Biochemist: The target is a nitroreductase from Actinomycetes: MTSIGARALRTRWFVRSPIPLFRAGLGFLFGGRLLLLQHTGRKSGEPRYVALETVERPDLNRVIIASGFGRSSQWFRNLQADPRCRVWIGFDRDRPATARVLTPQESVAVLDRYRREHPKAYAELAGVIEESTGLPIDQIPYLELTLDR

The starting binder is an antibody Fv: VH: DVQLQESGPSLVKPSQTLSLTCSVTGDSISSDAWSWIRKFPGNRLEYMGYVFSKRVIFYNPSLKSRISITRDTSKNQYYLDLNSVTTEDTATYYCANGRLDYWGQGTLVTVSA VL: DIVLTQSPATLSVTPGNSVSLSCRASQSVSYYLHWYQQKSHESPRLLIKFVSQLLSGIPSRFSGSGSGTDFTLSINSVETEDFGMYFCQQSYDQPFTFGGGTKLEIK

Here is the predicted structure of the unmutated complex.
Amino acid sequence: MTSIGARALRTRWFVRSPIPLFRAGLGFLFGGRLLLLQHTGRKSGEPRYVALETVERPDLNRVIIASGFGRSSQWFRNLQADPRCRVWIGFDRDRPATARVLTPQESVAVLDRYRREHPKAYAELAGVIEESTGLPIDQIPYLELTLDR
Amino acid sequence: DVQLQESGPSLVKPSQTLSLTCSVTGDSISSDAWSWIRKFPGNRLEYMGYVFSKRVIFYNPSLKSRISITRDTSKNQYYLDLNSVTTEDTATYYCANGRLDYWGQGTLVTVSA
Amino acid sequence: DIVLTQSPATLSVTPGNSVSLSCRASQSVSYYLHWYQQKSHESPRLLIKFVSQLLSGIPSRFSGSGSGTDFTLSINSVETEDFGMYFCQQSYDQPFTFGGGTKLEIK
């Protein structure tokens, strides 16, 4: 689930697992490029953790993420069952949040902005998504996480 | 409150290693990441890197293999070593925390023959 | 590296007047843009984090705006204590980078 993030961590930073660093309040070491998501296992009810790349941060209380492994990813399915979650990003630590799946129209708008603002990152992500899922970048789910005030 | 103070030589010869110490008071250095920043003549600032632990470090690629940032938690200090300096390394060197909201006073290091 | 371009390089202003300082990024930094003040013989001082969040103790005459690639620091009714250098800094991606600075000086 974190293979894209894990590869970036080992290549760009000398870090094997980001989860302990995020939980220690040191997520700002990754800038705005990674977040840690805590979600509820839909069968177990136990907290689960995943490190995800950010697509966009519209404001300080909202962040856009993508299910890079498509609709079958465990964290995506868990958020569909229970949208309540917790987020670590930048200087924010353990913030309660709610997930919402974007409409196709909203996803296109996000992708248009992402391509314009981060063309190299867009190309890299699109390639990884297609290799992993066989889907173009506009055919995977996008979610907005809204952080509580 | 956290206070940082740089110490080290003010003059270093070309090809030598520039070594600086940052002494931190008011908090344990194990609780944060710690940065070095330098300011060149002409007011250009450069983020050099940070250390959190032996396994969590970042170095600006512009400094490549010349830079080493280490820490000693028993002394509550962290260190900058910059190898093979040239006159282009003349700058005021600052230590700062990871969030860059606490800075030392800065120390001018001149690299000159 | 993400390049931050500040303009103008120098602003001369009479105290009491208002000014705006510009910071433009070579690629989007979202809201990960911060502003520092550095007075003569002092260390940089963080004024504003995340575009518009003033740090405690910073006068309300300072404000920040923008997103993505274009950012502005505004000072309403400049006071004599405000003269010095102003730098923007991005924390979106490593290496963190600073703008070239704007010098605010008395007219």
């Amino acid at each position: 689930m974190t293979s894209i993030g894990a590869r970036a961590l080992r290549t760009r930073w000398f870090v094997r697992s980001p989860i302990p660093l995020f939980r220690a309040g040191l997520g700002f070491l990754f800038g705005g490029r990674l977040l840690l998501l805590q979600h509820t296992g839909r069968k177990s009810g136990e907290p689960r953790y995943v490190a995800l790349e950010t697509v966009e941060r519209p404001d300080l209380n909202r962040v856009i993420i993508a299910s890079g492994f498509g609709r079958s990813s465990q964290w995506f399915r868990n958020l569909q069952a229970d949208p309540r979650c917790r987020v670590w990003i930048g200087f924010d630590r353990d913030r309660p949040a709610t997930a919402r799946v974007l409409t196709p129209q909203e996803s296109v708008a996000v992708l248009d902005r992402y391509r314009r603002e981060h063309p190299k990152a867009y190309a890299e992500l699109a390639g990884v998504i297609e290799e992993s899922t066989g889907l173009p970048i506009d055919q995977i789910p996008y979610l907005e996480l809204t952080l509580d005030r | 409150d956290v206070q940082l103070q740089e110490s080290g030589p003010s003059l270093v010869k070309p090809s030598q290693t520039l070594s600086l110490t940052c002494s931190v008071t008011g908090d344990s250095i194990s609780s944060d990441a710690w940065s070095w920043i330098r300011k060149f003549p002409g007011n250009r600032l450069e983020y050099m890197g940070y250390v959190f632990s032996k396994r969590v470090i970042f170095y600006n690629p512009s400094l490549k293999s010349r830079i080493s940032i280490t820490r000693d938690t028993s002394k509550n200090q962290y260190y900058l070593d910059l190898n093979s300096v040239t006159t282009e390394d003349t700058a005021t060197y600052y230590c700062a925390n990871g969030r860059l909201d606490y800075w030392g006073q800065g120390t001018l290091v001149t690299v000159s023959a | 590296d993400i390049v931050l371009t500040q303009s103008p390089a120098t602003l001369s202003v009479t105290p009491g007047n208002s000014v705006s300082l510009s910071c433009r990024a070579s690629q989007s930094v979202s809201y990960y843009l911060h502003w520092y003040q550095q007075k003569s013989h002092e260390s940089p001082r963080l004024l504003i984090k995340f575009v518009s969040q003033l740090l405690s103790g910073i006068p309300s005459r300072f404000s920040g705006s923008g997103s993505g690639t274009d950012f502005t620091l505004s000072i309403n009714s400049v006071e004599t204590e405000d003269f010095g250098m102003y730098f923007c800094q991005q924390s979106y991606d490593q290496p963190f980078t600073f703008g070239g600075g704007t010098k605010l000086e008395i007219k």

Where do they meet?

Structural biologist: VH covers a hydrophobic patch that includes target Trp13, Leu21, Leu26, Phe28 and Leu29. VL meets a more polar surface around target Arg33, Arg57 and His118, and both chains touch target Phe91. All structures and binding effects here come from predicting and scoring complexes, not from measurement. Numbering runs sequentially along each chain, and residues without a VH or VL label are the target's.

Biochemist: What does VH Tyr50Arg/Phe58Ile do?

Structural biologist: Predicted binding is weaker. Originally VH Tyr50 rests on Leu29 and VH Phe58 on Trp13, but the variant has no reliable placement. Trading aromatic rings for a charge and a smaller side chain probably suits this greasy patch poorly, though the effects can't be separated.

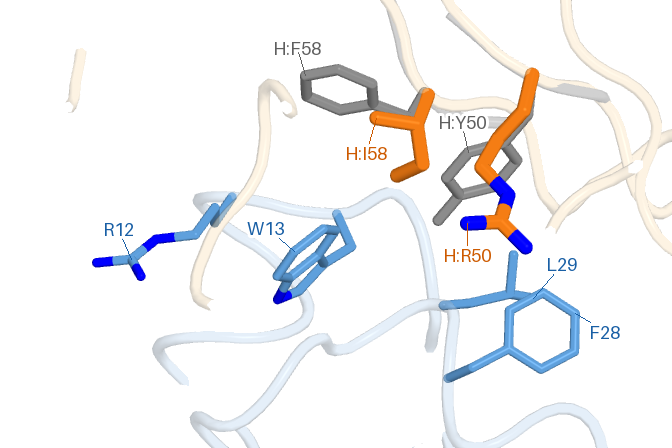
VH Tyr50Arg/Phe58Ile overlaid on the earlier pose near target Trp13 and Leu29, with old side chains gray, new ones orange and target residues blue. Dashes in these pictures mark polar contacts in a single prediction; a bond that most other predictions lack is treated as absent in the text.

Biochemist: And VL Gln94Tyr?

Structural biologist: It weakens predicted binding. The glutamine lies against Trp13, while the tyrosine variant can't be positioned with confidence. A rigid ring may be too bulky here.

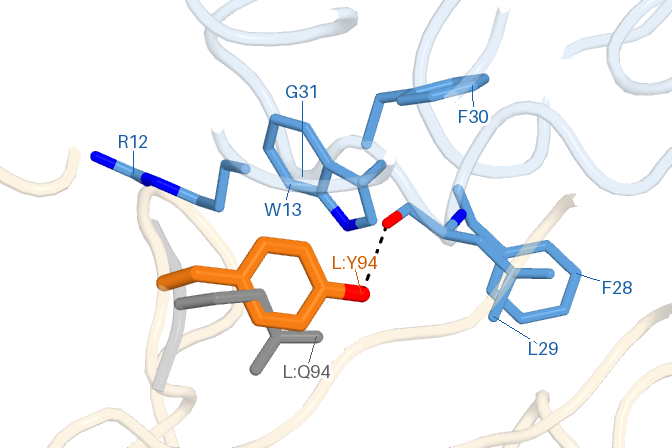
VL Gln94Tyr beside target Arg12, Trp13 and Leu29.

Biochemist: What about VL Tyr92Phe?

Structural biologist: Again, predicted binding is weaker. VL Tyr92 makes a backbone-to-backbone hydrogen bond with Gly32 and touches Arg33 and His118. Phenylalanine lacks only the hydroxyl, so that group seems useful in these polar surroundings, but the variant's pose is too uncertain to show why.

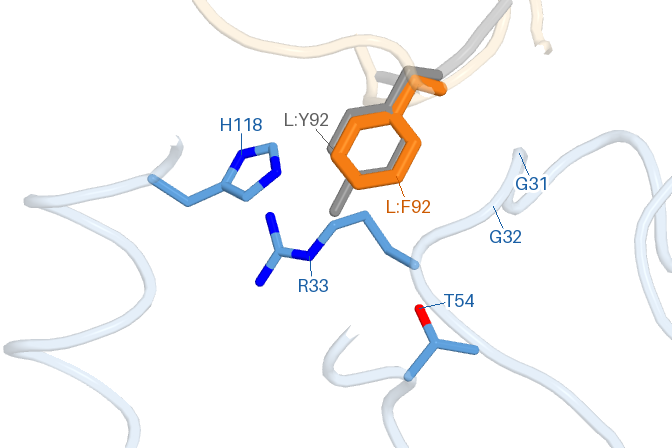
VL Tyr92Phe with target Gly32, Arg33 and His118.

Biochemist: How does VL Ser30Leu/Gln94Ser fare?

Structural biologist: The variant is predicted to bind more weakly, with no dependable pose. Leucine lacks the hydroxyl of VL Ser30, which hydrogen-bonds to the Arg57 backbone, and serine offers Trp13 less surface than VL Gln94 does. Either could be responsible.

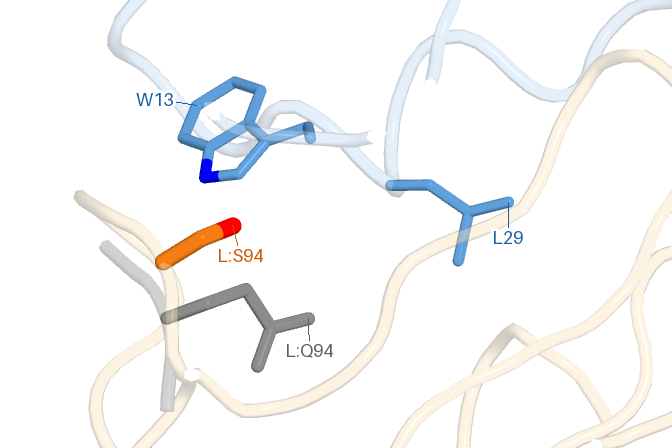
VL Gln94Ser near target Trp13 and Leu29.

Biochemist: And VH Gly98Phe/Arg99Leu?

Structural biologist: Predicted binding weakens, so the starting sequence remains the working design. VH Gly98 only grazes Phe28, while VH Arg99 lies against Phe28 and Phe91 and hydrogen-bonds to the Gly25 backbone. Extra bulk or the lost arginine may unsettle CDR-H3, but the new contacts are uncertain.

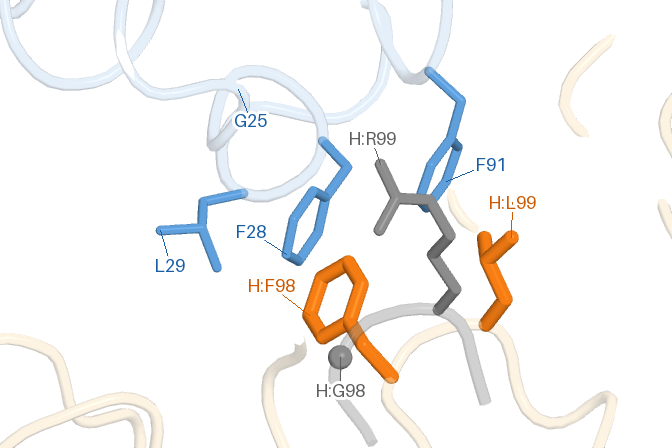
VH Gly98Phe/Arg99Leu with target Gly25, Phe28 and Phe91.

Biochemist: What happens with VL Ser30Tyr?

Structural biologist: Predicted binding is far stronger, and this becomes the working design. Where serine bonds to the Arg57 backbone, tyrosine bonds to the Val55 backbone and rests against Glu56, Arg57 and His118. Its long, polar-tipped side chain apparently bridges a target loop and helix. Elsewhere, VL Gln27 gains contact with His118, VL Tyr31 with Leu60 and VL Phe96 with Phe28.

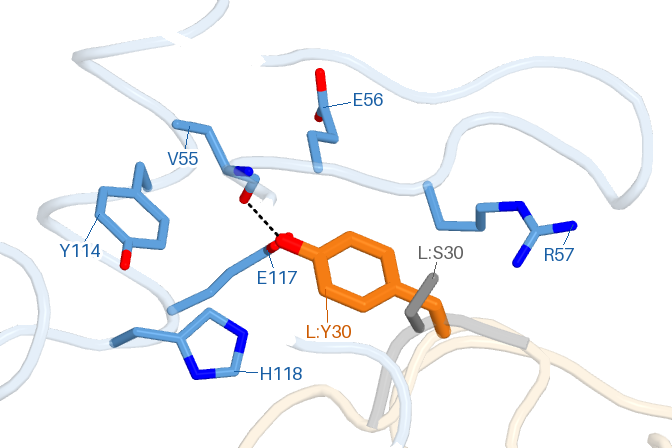
VL Ser30Tyr among target Val55, Glu56, Arg57 and His118.

Biochemist: From there, VL Tyr31Gln/Ser91Ala?

Structural biologist: This step strengthens predicted binding, and both substitutions are kept. VL Gln31 retains the contacts with Asp59 and Leu60 and adds hydrogen bonds to the Arg57 and Pro58 backbone. VL Ala91 gives up serine's Phe28 contact and backbone bond with Gly32, and VL Phe96 leaves Phe28. The amide's new bonds plausibly outweigh such losses, though neither substitution appears alone.

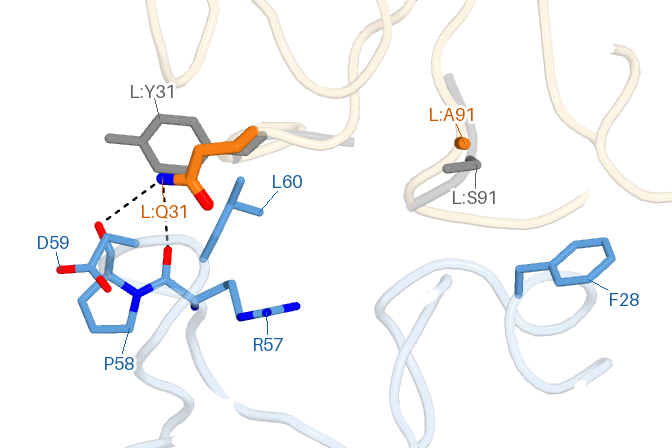
VL Tyr31Gln/Ser91Ala with target Phe28 and Arg57 through Leu60.

Biochemist: What about VL Tyr32Trp/Phe96Gly?

Structural biologist: Much weaker binding is predicted, without a trustworthy pose. VL Tyr32 touches Gly32 and hydrogen-bonds to Arg57, and VL Phe96 covers Leu29 and Gly31. Tryptophan removes the hydroxyl and adds bulk, while glycine probably leaves a cavity. Either could explain the drop.

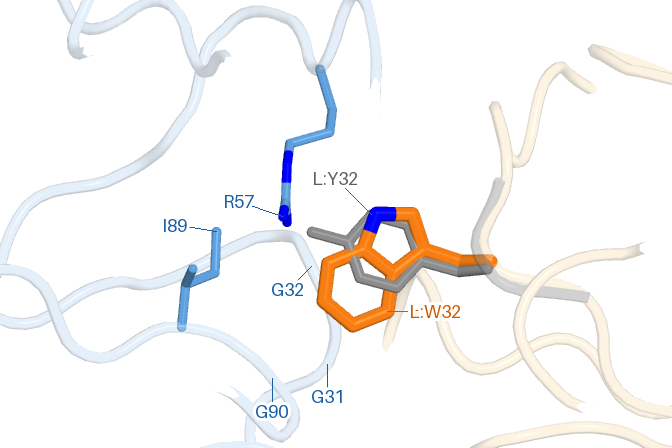
VL Tyr32Trp near target Gly31, Gly32 and Arg57.

Biochemist: And VH Arg55Tyr?

Structural biologist: Predicted binding is about unchanged, so the arginine stays. It sits near the similarly charged Arg16. Tyrosine removes that pairing but only brushes Phe14, Val15 and Arg16, suggesting that the repulsion costs little and the ring adds little.

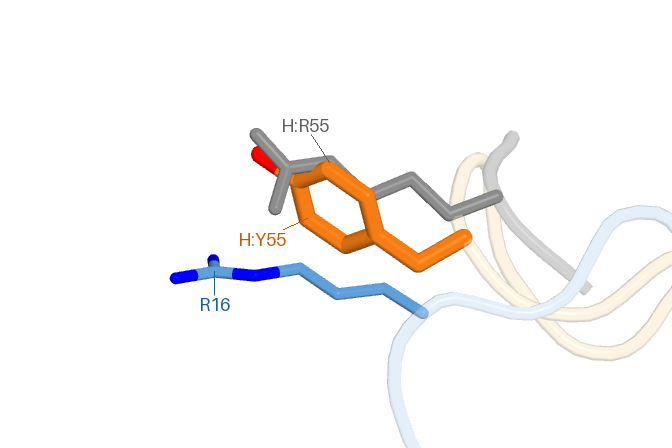
VH Arg55Tyr beside target Arg16.

Biochemist: How about VH Tyr50Phe/Arg99Lys?

Structural biologist: Predicted binding is stronger, and both join the working design. VH Phe50 adds contacts with Trp13 and Leu21 to tyrosine's contact with Leu29, while VH Lys99 keeps arginine's contacts with Phe28 and Phe91. Phe14 also gains a backbone-to-backbone bond with VH Ile57 and contact with VH Tyr59. Dropping the hydroxyl may let CDR-H2 settle into the hydrophobic patch, but the lysine could contribute too.

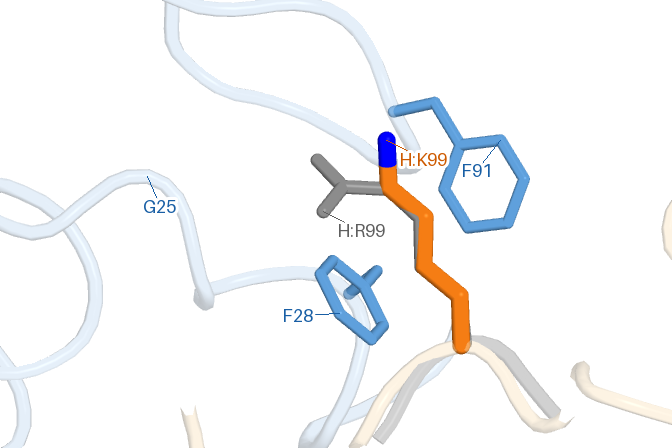
VH Arg99Lys with target Gly25, Phe28 and Phe91.

Biochemist: What does VL Phe96Trp do?

Structural biologist: It gives weaker predicted binding. Phenylalanine contacts Leu29 and Gly31, whereas tryptophan contacts Phe28 and Leu29. The larger ring may fit less snugly against the target glycine.

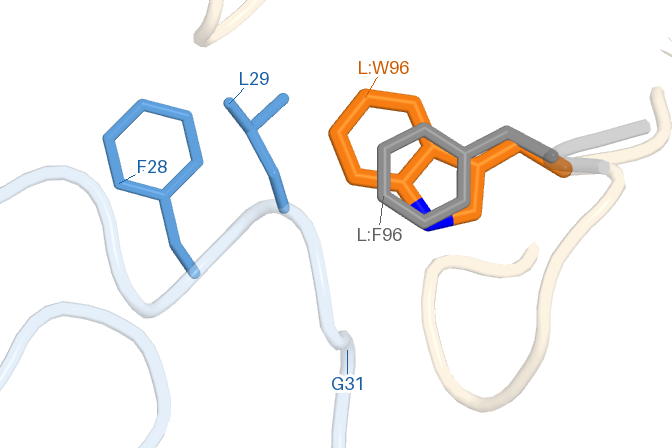
VL Phe96Trp beside target Phe28, Leu29 and Gly31.

Biochemist: And VH Ile57Val/VL Tyr30Thr?

Structural biologist: Predicted binding is far weaker. VH Val57 loses the backbone bond with Phe14, and VL Thr30 makes no consistent contact, giving up tyrosine's packing and its hydrogen bonds to Val55 and His118. VL Gln27 and VL Ser28 also lose contacts with His118. Threonine looks too short to bridge the site, although the valine may share the blame.

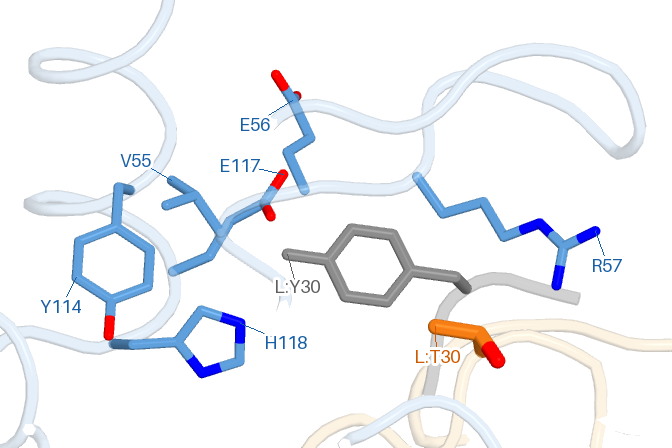
VL Tyr30Thr among target Val55, Glu56, Arg57 and His118.

Biochemist: What comes of VH Phe58Leu/Gly98Arg?

Structural biologist: The step greatly weakens predicted binding. VH Leu58 still touches Trp13, and VH Arg98 rests on Phe28, which glycine only grazes. However, VH Phe50 loses Trp13, and VH Phe52 loses Leu21 and Ala24. Either substitution might shift VH on the hydrophobic patch.

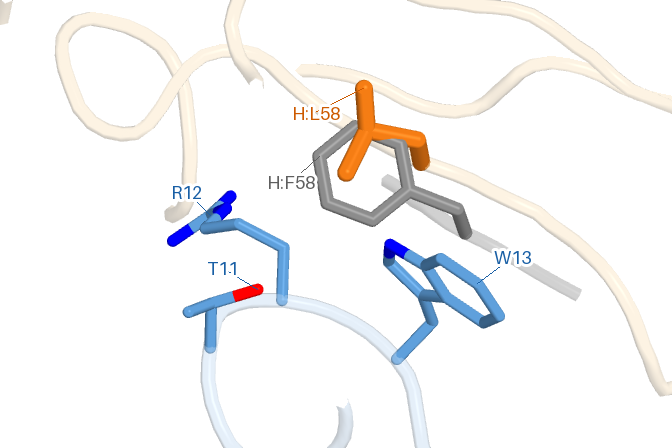
VH Phe58Leu near target Thr11, Arg12 and Trp13.

Biochemist: How does VH Arg55Glu/VL Ser28Asp fare?

Structural biologist: Far weaker binding is predicted. VH Glu55 replaces the like-charge pairing with Arg16 by packing and a backbone-to-backbone bond, though no salt bridge appears. VL Asp28 keeps serine's contacts with Glu117 and His118 but puts a negative charge beside that glutamate. VL Gln31 meanwhile loses its bond to Arg57 and its contacts with Asp59 and Leu60. Repulsion may displace CDR-L1, although this step doesn't isolate the aspartate.

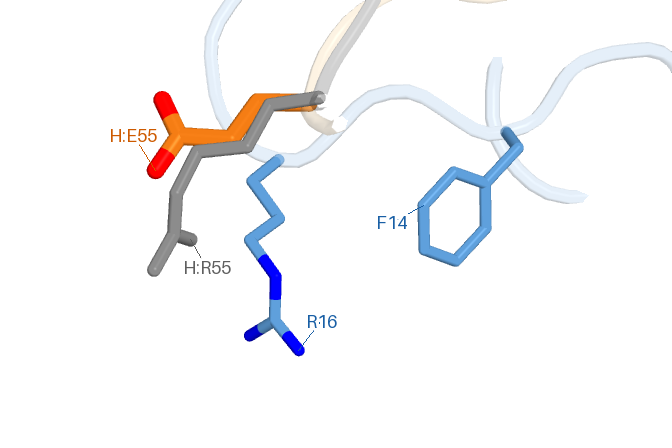
VH Arg55Glu beside target Phe14 and Arg16.

Biochemist: And VH Asp32Trp/VL Phe50Lys?

Structural biologist: This variant is expected to bind much more weakly. VH Trp32 rests on Leu26, which aspartate hardly reaches, but VL Lys50 loses Leu60 while keeping Phe91. Although VL Tyr32 gains contacts, VH Ile57 loses its bond with Phe14 and VH Lys99 leaves Phe91. A charge beside hydrophobic Leu60 and Phe91 may be costly, as may the tryptophan's bulk.

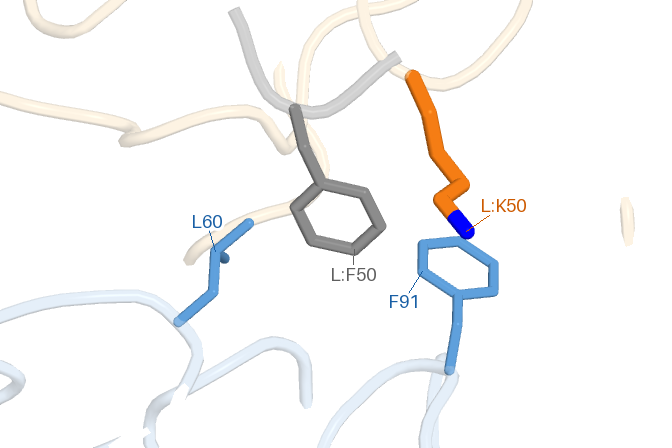
VL Phe50Lys with target Leu60 and Phe91.

Biochemist: What happens with VH Gly98Lys?

Structural biologist: Predicted binding becomes far weaker. Glycine only skims Phe28 and Leu29, and lysine lies against Phe28, but VH Phe52 loses Ala24 and VL Lys49 loses Phe91. Phenylalanine and arginine at this position also accompany weaker predictions, so there is probably little room for a large side chain, or the loop needs glycine's backbone freedom.

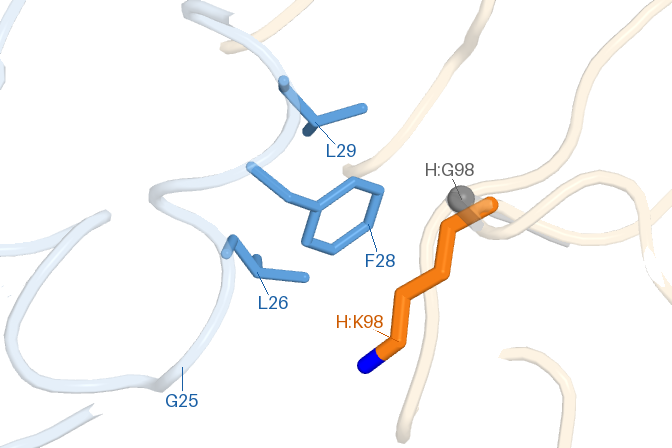
VH Gly98Lys near target Gly25, Leu26, Phe28 and Leu29.

Biochemist: What about VL Tyr30Leu/Asp93Thr?

Structural biologist: It makes predicted binding much weaker. VL Leu30 touches Arg57, Asp59 and Leu60, but lacks tyrosine's hydrogen bonds to Val55 and His118. VL Thr93 still touches Arg33, yet cannot form aspartate's salt bridges with Arg12 and Arg33. Both substitutions remove polar anchors, and either loss could matter.

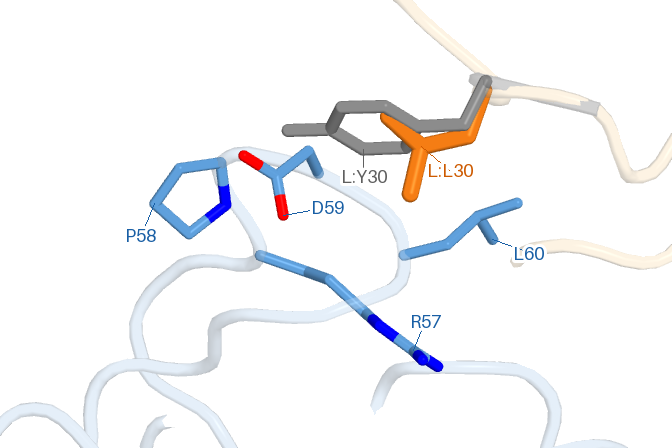
VL Tyr30Leu near target Arg57 through Leu60, with the old binder overlaid on the new pose.

Biochemist: Which design is best overall?

Structural biologist: The working design carrying VH Tyr50Phe/Arg99Lys and VL Ser30Tyr/Tyr31Gln/Ser91Ala. Its predicted binding is far stronger than the starting Fv's, and its interface is modelled with confidence.

Its sequence is: VH: DVQLQESGPSLVKPSQTLSLTCSVTGDSISSDAWSWIRKFPGNRLEYMGFVFSKRVIFYNPSLKSRISITRDTSKNQYYLDLNSVTTEDTATYYCANGKLDYWGQGTLVTVSA VL: DIVLTQSPATLSVTPGNSVSLSCRASQSVYQYLHWYQQKSHESPRLLIKFVSQLLSGIPSRFSGSGSGTDFTLSINSVETEDFGMYFCQQAYDQPFTFGGGTKLEIK

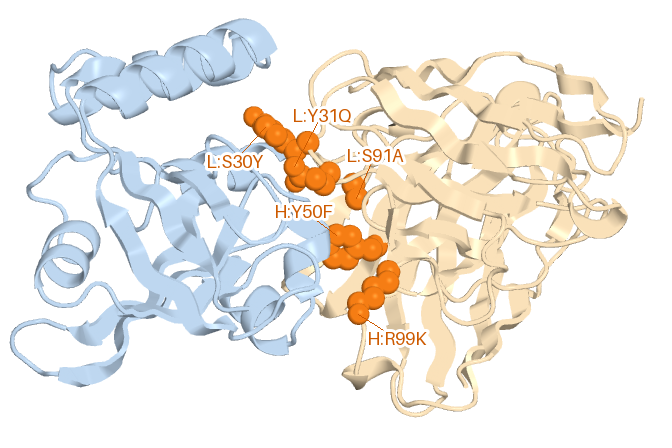
The whole final complex, with the target pale blue, the binder pale orange and the side chains that differ from the start as orange spheres.

Biochemist: So what does this target want from a binder?

Structural biologist: On the polar surface, the predictions favor side chains that both pack and hydrogen-bond. The clearest case is VL Tyr30, spanning from Val55 to His118. Around it, the favored design has VL Gln31 bonding to the target backbone, VL Tyr32 bonding to Arg57, VL Tyr92 with its hydroxyl intact, and acidic VL Asp93 facing Arg12 and Arg33.

On the hydrophobic surface, they favor phenylalanines: VH Phe50 and VH Phe58 around Trp13, VL Phe96 over Leu29 and Gly31, and VL Phe50 against Leu60 and Phe91. They also favor keeping VH Ile57 beside Phe14, VL Gln94 beside Trp13, and a long basic side chain at VH position 99 across Phe28 and Phe91. Many of these preferences rest on paired substitutions, so they are less certain individually.

The predictions argue against large side chains in place of VH Gly98, a ring at VL position 94 and a bigger ring at VL position 96. More tentatively, they disfavor an acid beside Glu117 and charges in place of the aromatic rings. A new contact at the substituted position is often not enough when neighboring residues lose theirs.